User: The target is the YbhB/YbcL family Raf kinase inhibitor-like protein from Staphylococcus aureus.

Target sequence: MKINTEFKGNNIPYEYAAGADISDLINGNPIKSFPFEITELPKDTKYLAWSLIDYDAIPVCGFAWIHWSVANVSITGDSISIKADLSRTKGDYVQGKNSFTSGLLAEDFSEIENHYVGPTPPDKDHQYELTAVSYTHL

Starting antibody Fv, each chain numbered sequentially: VH: QVQLQQPGAELVKPGASVKVSCKASGYTFTLYAIYWVKQRPGQGLEWIGRIITVGGITNYNQKFKGKATLTVDKSSSTAYMQLSSLTSEDSAVYYCAIGLLYGLPSYSYWGQGTSVTVSS VL: DIVMTQSQKFMSTSVGDRVSVTCKASQNNIYRIAWYQQKPGQSPKALIYSASSRSSGVPDRFTGSGSGTDFTLTISNVQSEDLAEYFCQQLYSDPGTFGAGTKLELK

Model: All structures and binding effects here come from prediction, not laboratory testing.

User: With H: and L: marking antibody residues and the target's unprefixed, is H:L31D+H:G55F an upgrade or a downgrade? H:L31 packs against C61, F63, L104 and L105; H:G55 grazes P59.

Model: A large predicted downgrade. No reliable pose emerges. Charge in a hydrophobic patch or bulk replacing glycine could each be responsible.

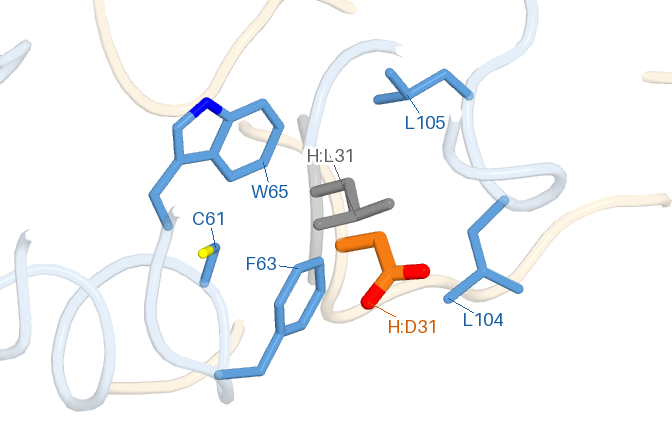
H:L31D overlaid on the reference pose near C61, F63, L104 and L105, with the old side chain gray, the new orange and the target blue. Only one of the repeated predictions is pictured each time, with dashes for its possible hydrogen bonds; the description keeps to bonds found in a majority of the models.

User: Is H:G55D alone, next to P59, likely to hurt the interaction?

Model: Yes, badly, the predictions say. The pose is again uncertain. Both replacements suggest that this CDR-H2 position needs glycine's small size or backbone flexibility.

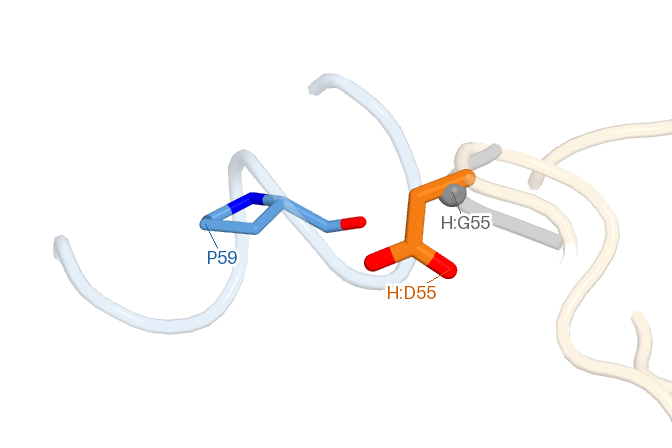
H:G55D beside P59.

User: Say what H:V54F+H:P105R does. H:V54 rests on P59, V60 and C61; H:P105 has no stable contact.

Model: It is predicted to tighten the interaction, and this mutant becomes the reference. H:F54 covers the same loop plus G62. H:R105 packs against N27, E107 and F109 and hydrogen-bonds to the D108 backbone. Broader coverage and positive charge near acidic residues may both contribute.

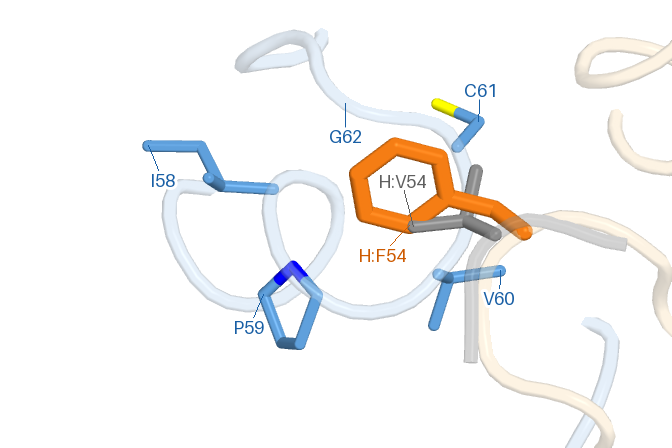
H:V54F with P59, V60, C61 and G62.

User: Is H:T30L+H:I57R harmful or helpful? H:T30 brushes V60 and C61, and H:I57 brushes D123.

Model: Very harmful, as modelled. H:R57 forms a salt bridge with D123 and H:L30 only skims C61, while H:Y32 and H:L100 lose E107. The new bridge apparently cannot offset the disturbance elsewhere.

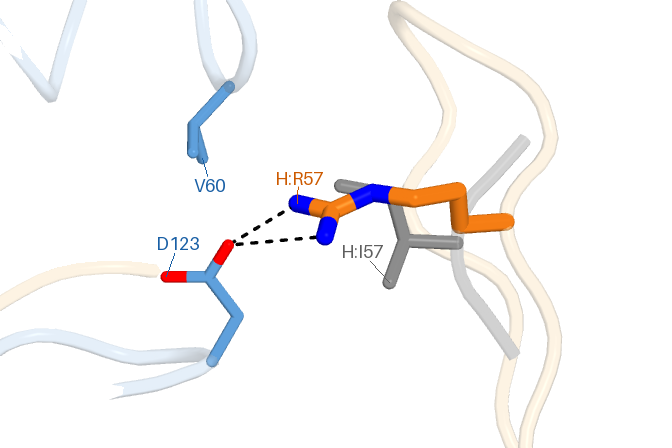
H:I57R with V60 and D123.

User: True or false: relative to the reference, H:R105A+L:Y49G would favor binding. H:R105 touches N27, E107, D108 and F109; L:Y49 packs against and hydrogen-bonds to N27.

Model: False; it is expected to disfavor binding. H:A105 hardly reaches N27 and L:G49 has no lasting contact. Either truncation could cost useful surface.

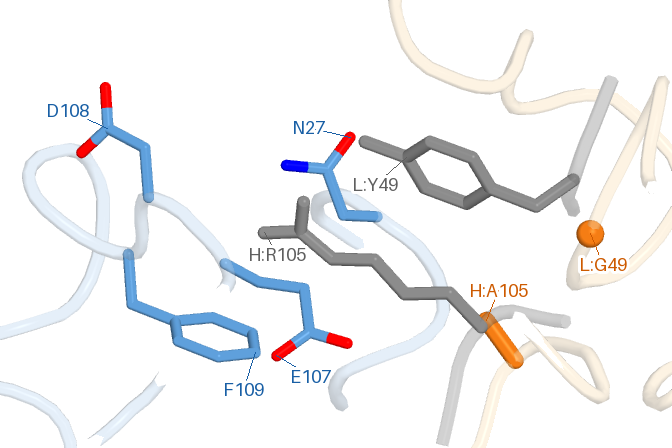
H:R105A+L:Y49G with N27, E107, D108 and F109.

User: Is H:T30I+L:R32G an upgrade or a downgrade? H:T30 grazes V60 and C61; L:R32 lies against T120 and hydrogen-bonds to the G28 backbone.

Model: A steep computed downgrade. H:I30 remains peripheral, L:G32 loses both contacts, and H:R105 lets go of N27 and D108. Removing the arginine may unsettle neighboring CDR-H3, though the isoleucine could share the blame.

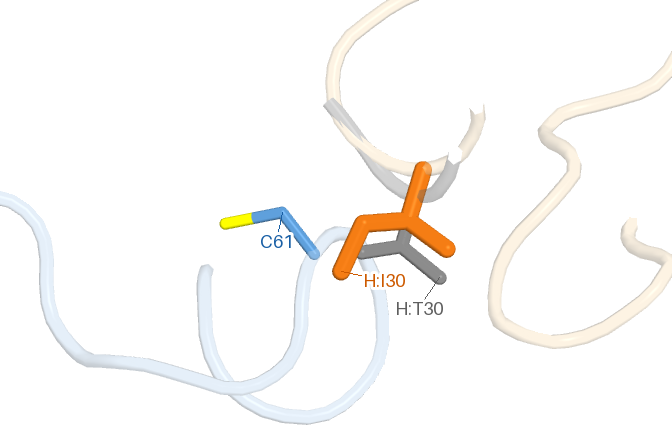
H:T30I beside C61.

User: Is H:Y102F likely to hurt? The tyrosine hydrogen-bonds to D54 and sits among A57, W65, F100 and P122.

Model: No, it should help according to the predictions, and it joins the reference. H:F102 gives up the hydrogen bond, keeps the packing and adds C61. Elsewhere, H:T28 gains a backbone hydrogen bond with L104, while H:R105 loses its bond to D108. In this largely hydrophobic pocket, the hydroxyl probably costs more to strip of water than its bond repays.

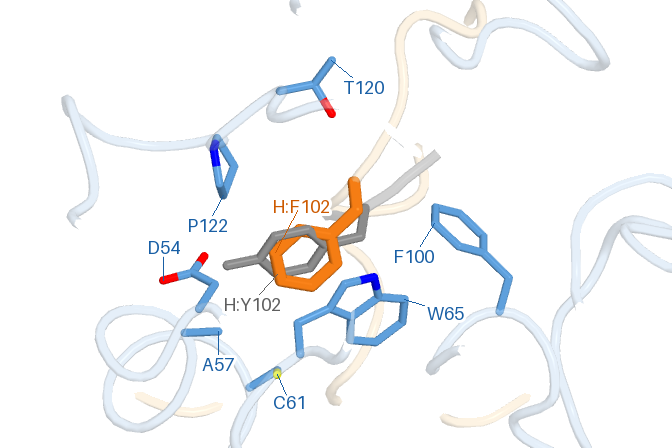
H:Y102F with D54, A57, C61, W65, F100 and P122.

User: Say what H:G103V does. The glycine's backbone hydrogen-bonds to T120.

Model: It greatly loosens the modelled interaction. H:V103 touches N29 and F100, but the T120 bond passes to H:F102, and the H:T28–L104 backbone bond and H:Y32–E107 bond disappear. A branched side chain likely shifts how the loop sits.

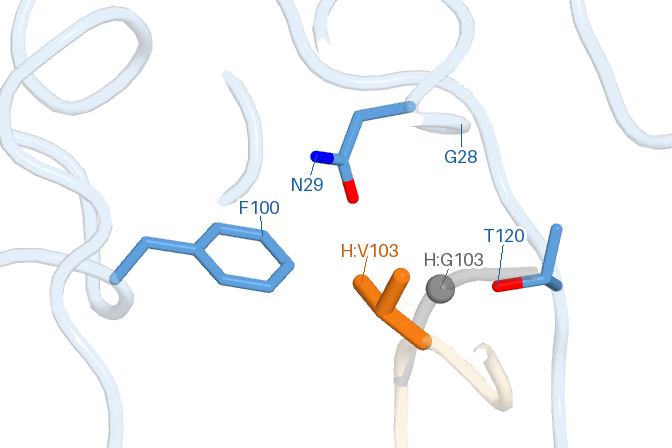
H:G103V with N29, F100 and T120.

User: Is H:F54A+H:L104N harmful or helpful? H:F54 covers P59 through G62; H:L104 packs against A18, G28 and T120 and shares a backbone hydrogen bond with G28.

Model: Severely harmful in the prediction. The complex has no dependable pose. Shrinking one hydrophobic side chain and making another polar plausibly removes two anchors, though their shares are unknown.

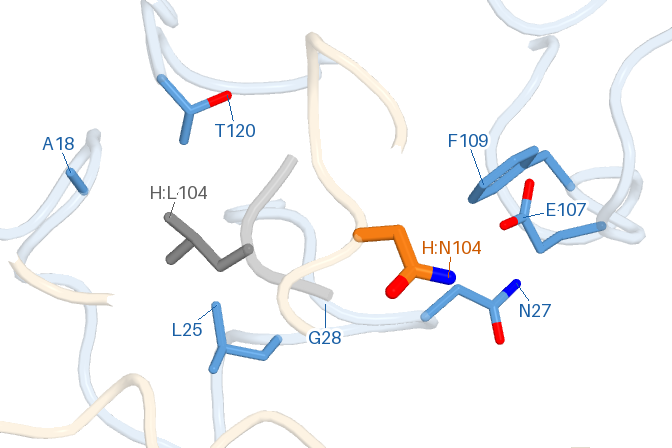
H:L104N overlaid on the reference pose near A18, G28 and T120.

User: True or false: H:F54Y+H:S108G would favor binding. H:F54 lies along P59 through G62; H:S108 packs against and hydrogen-bonds to E107.

Model: False; predicted binding weakens. H:Y54 keeps the same partners, whereas H:G108 loses E107. That makes the missing serine the likelier cause, without clearing the tyrosine.

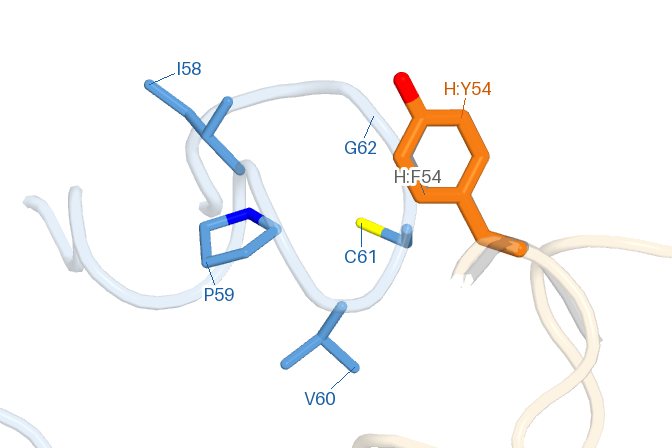
H:F54Y with P59, V60, C61 and G62.

User: Is H:Y107M+L:R32Y an upgrade or a downgrade? Neither residue steadily touches the target in the current reference.

Model: A major predicted downgrade. H:M107 stays out of contact and L:Y32 skims A18 and T120, while H:L104 loses its packing on both and its G28 bond. Either original residue may hold CDR-H3 in place.

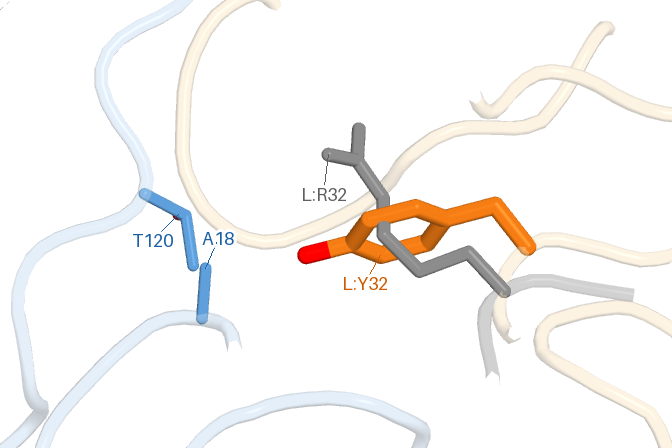
L:R32Y with A18 and T120.

User: Is H:L104S likely to hurt? The leucine contacts A18, G28 and T120.

Model: Yes, the expected loss is large. H:S104 still touches G28 and makes a backbone hydrogen bond to N29, but loses A18, T120 and the G28 bond. This spot seems to need nonpolar bulk, consistent with the earlier asparagine mutant.

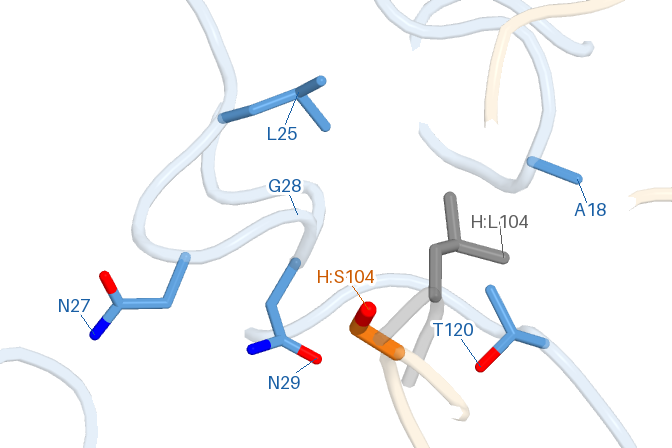
H:L104S with A18, G28, N29 and T120.

User: Say what H:R105L does. The arginine packs against N27, E107 and F109.

Model: It sharply loosens the predicted interaction. H:L105 touches only N27 and G28, and H:L104 loses A18 and its G28 bond. Arginine probably offers a reach and charge near E107 that leucine, alanine and proline lack.

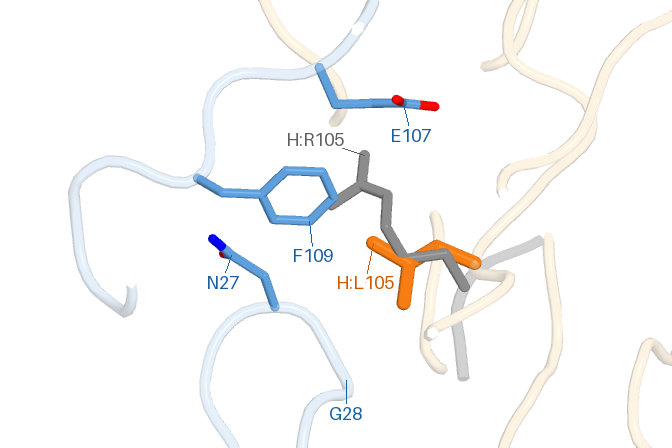
H:R105L with N27, G28, E107 and F109.

User: Is H:L100I+L:A51I harmful or helpful? H:L100 rests on F100 and F109; L:A51 just brushes I22.

Model: Helpful, as computed, so both mutations enter the reference. H:I100 keeps both rings and adds L105, L:I51 packs against I22, and H:L101 gains C61. Closer hydrophobic packing is the likely reason, though neither mutation is tested alone.

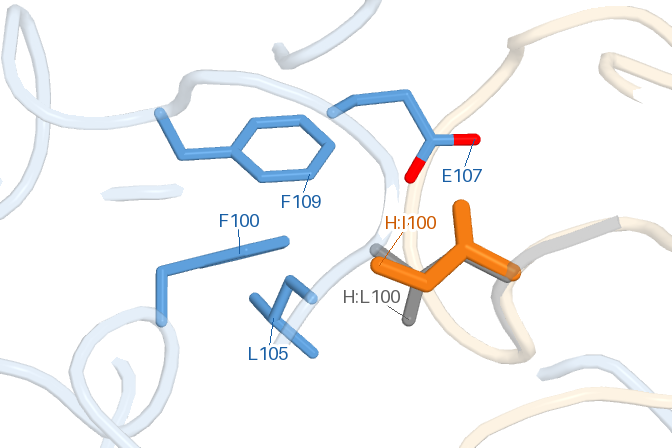
H:L100I with F100, L105 and F109.

User: Which design is best overall, and what does this target want?

Model: The latest reference, H:V54F+H:L100I+H:Y102F+H:P105R+L:A51I, has a confidently modelled interface and is predicted to bind far better than the start.

Final sequence: VH: QVQLQQPGAELVKPGASVKVSCKASGYTFTLYAIYWVKQRPGQGLEWIGRIITFGGITNYNQKFKGKATLTVDKSSSTAYMQLSSLTSEDSAVYYCAIGILFGLRSYSYWGQGTSVTVSS VL: DIVMTQSQKFMSTSVGDRVSVTCKASQNNIYRIAWYQQKPGQSPKALIYSISSRSSGVPDRFTGSGSGTDFTLTISNVQSEDLAEYFCQQLYSDPGTFGAGTKLELK

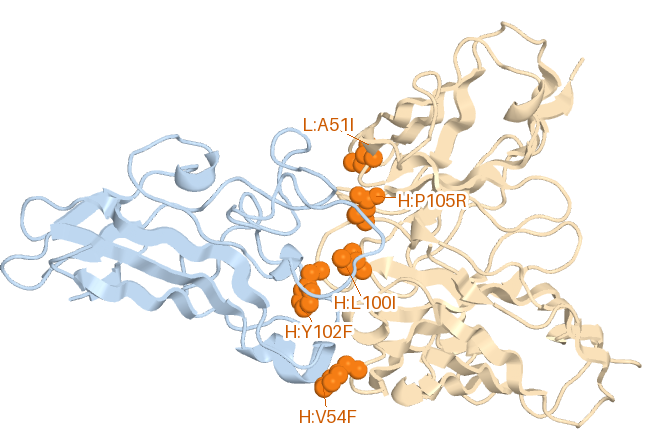
The final complex, with the target pale blue, the antibody pale orange and mutated side chains as orange spheres.

The predictions favor a hydrophobic CDR-H3 core: phenylalanine rather than tyrosine at H:102 against W65 and P122, leucine at H:104 against A18 and T120, and aliphatic residues at H:100 and H:101. Around it, the favored design sets H:L31 against F63 and L105, H:F54 over P59 through G62, and L:I51 against I22, though these choices are only tested in combination. Near E107, the predictions favor arginine at H:105, accompanied by hydrogen bonds from H:Y32 and H:S108.

They disfavor replacing the glycines at H:55 and H:103, making H:104 small and polar, or shortening H:105. Paired mutations also advise caution at H:30, H:107, L:32 and L:49, since even residues with little direct contact may support the binding loops.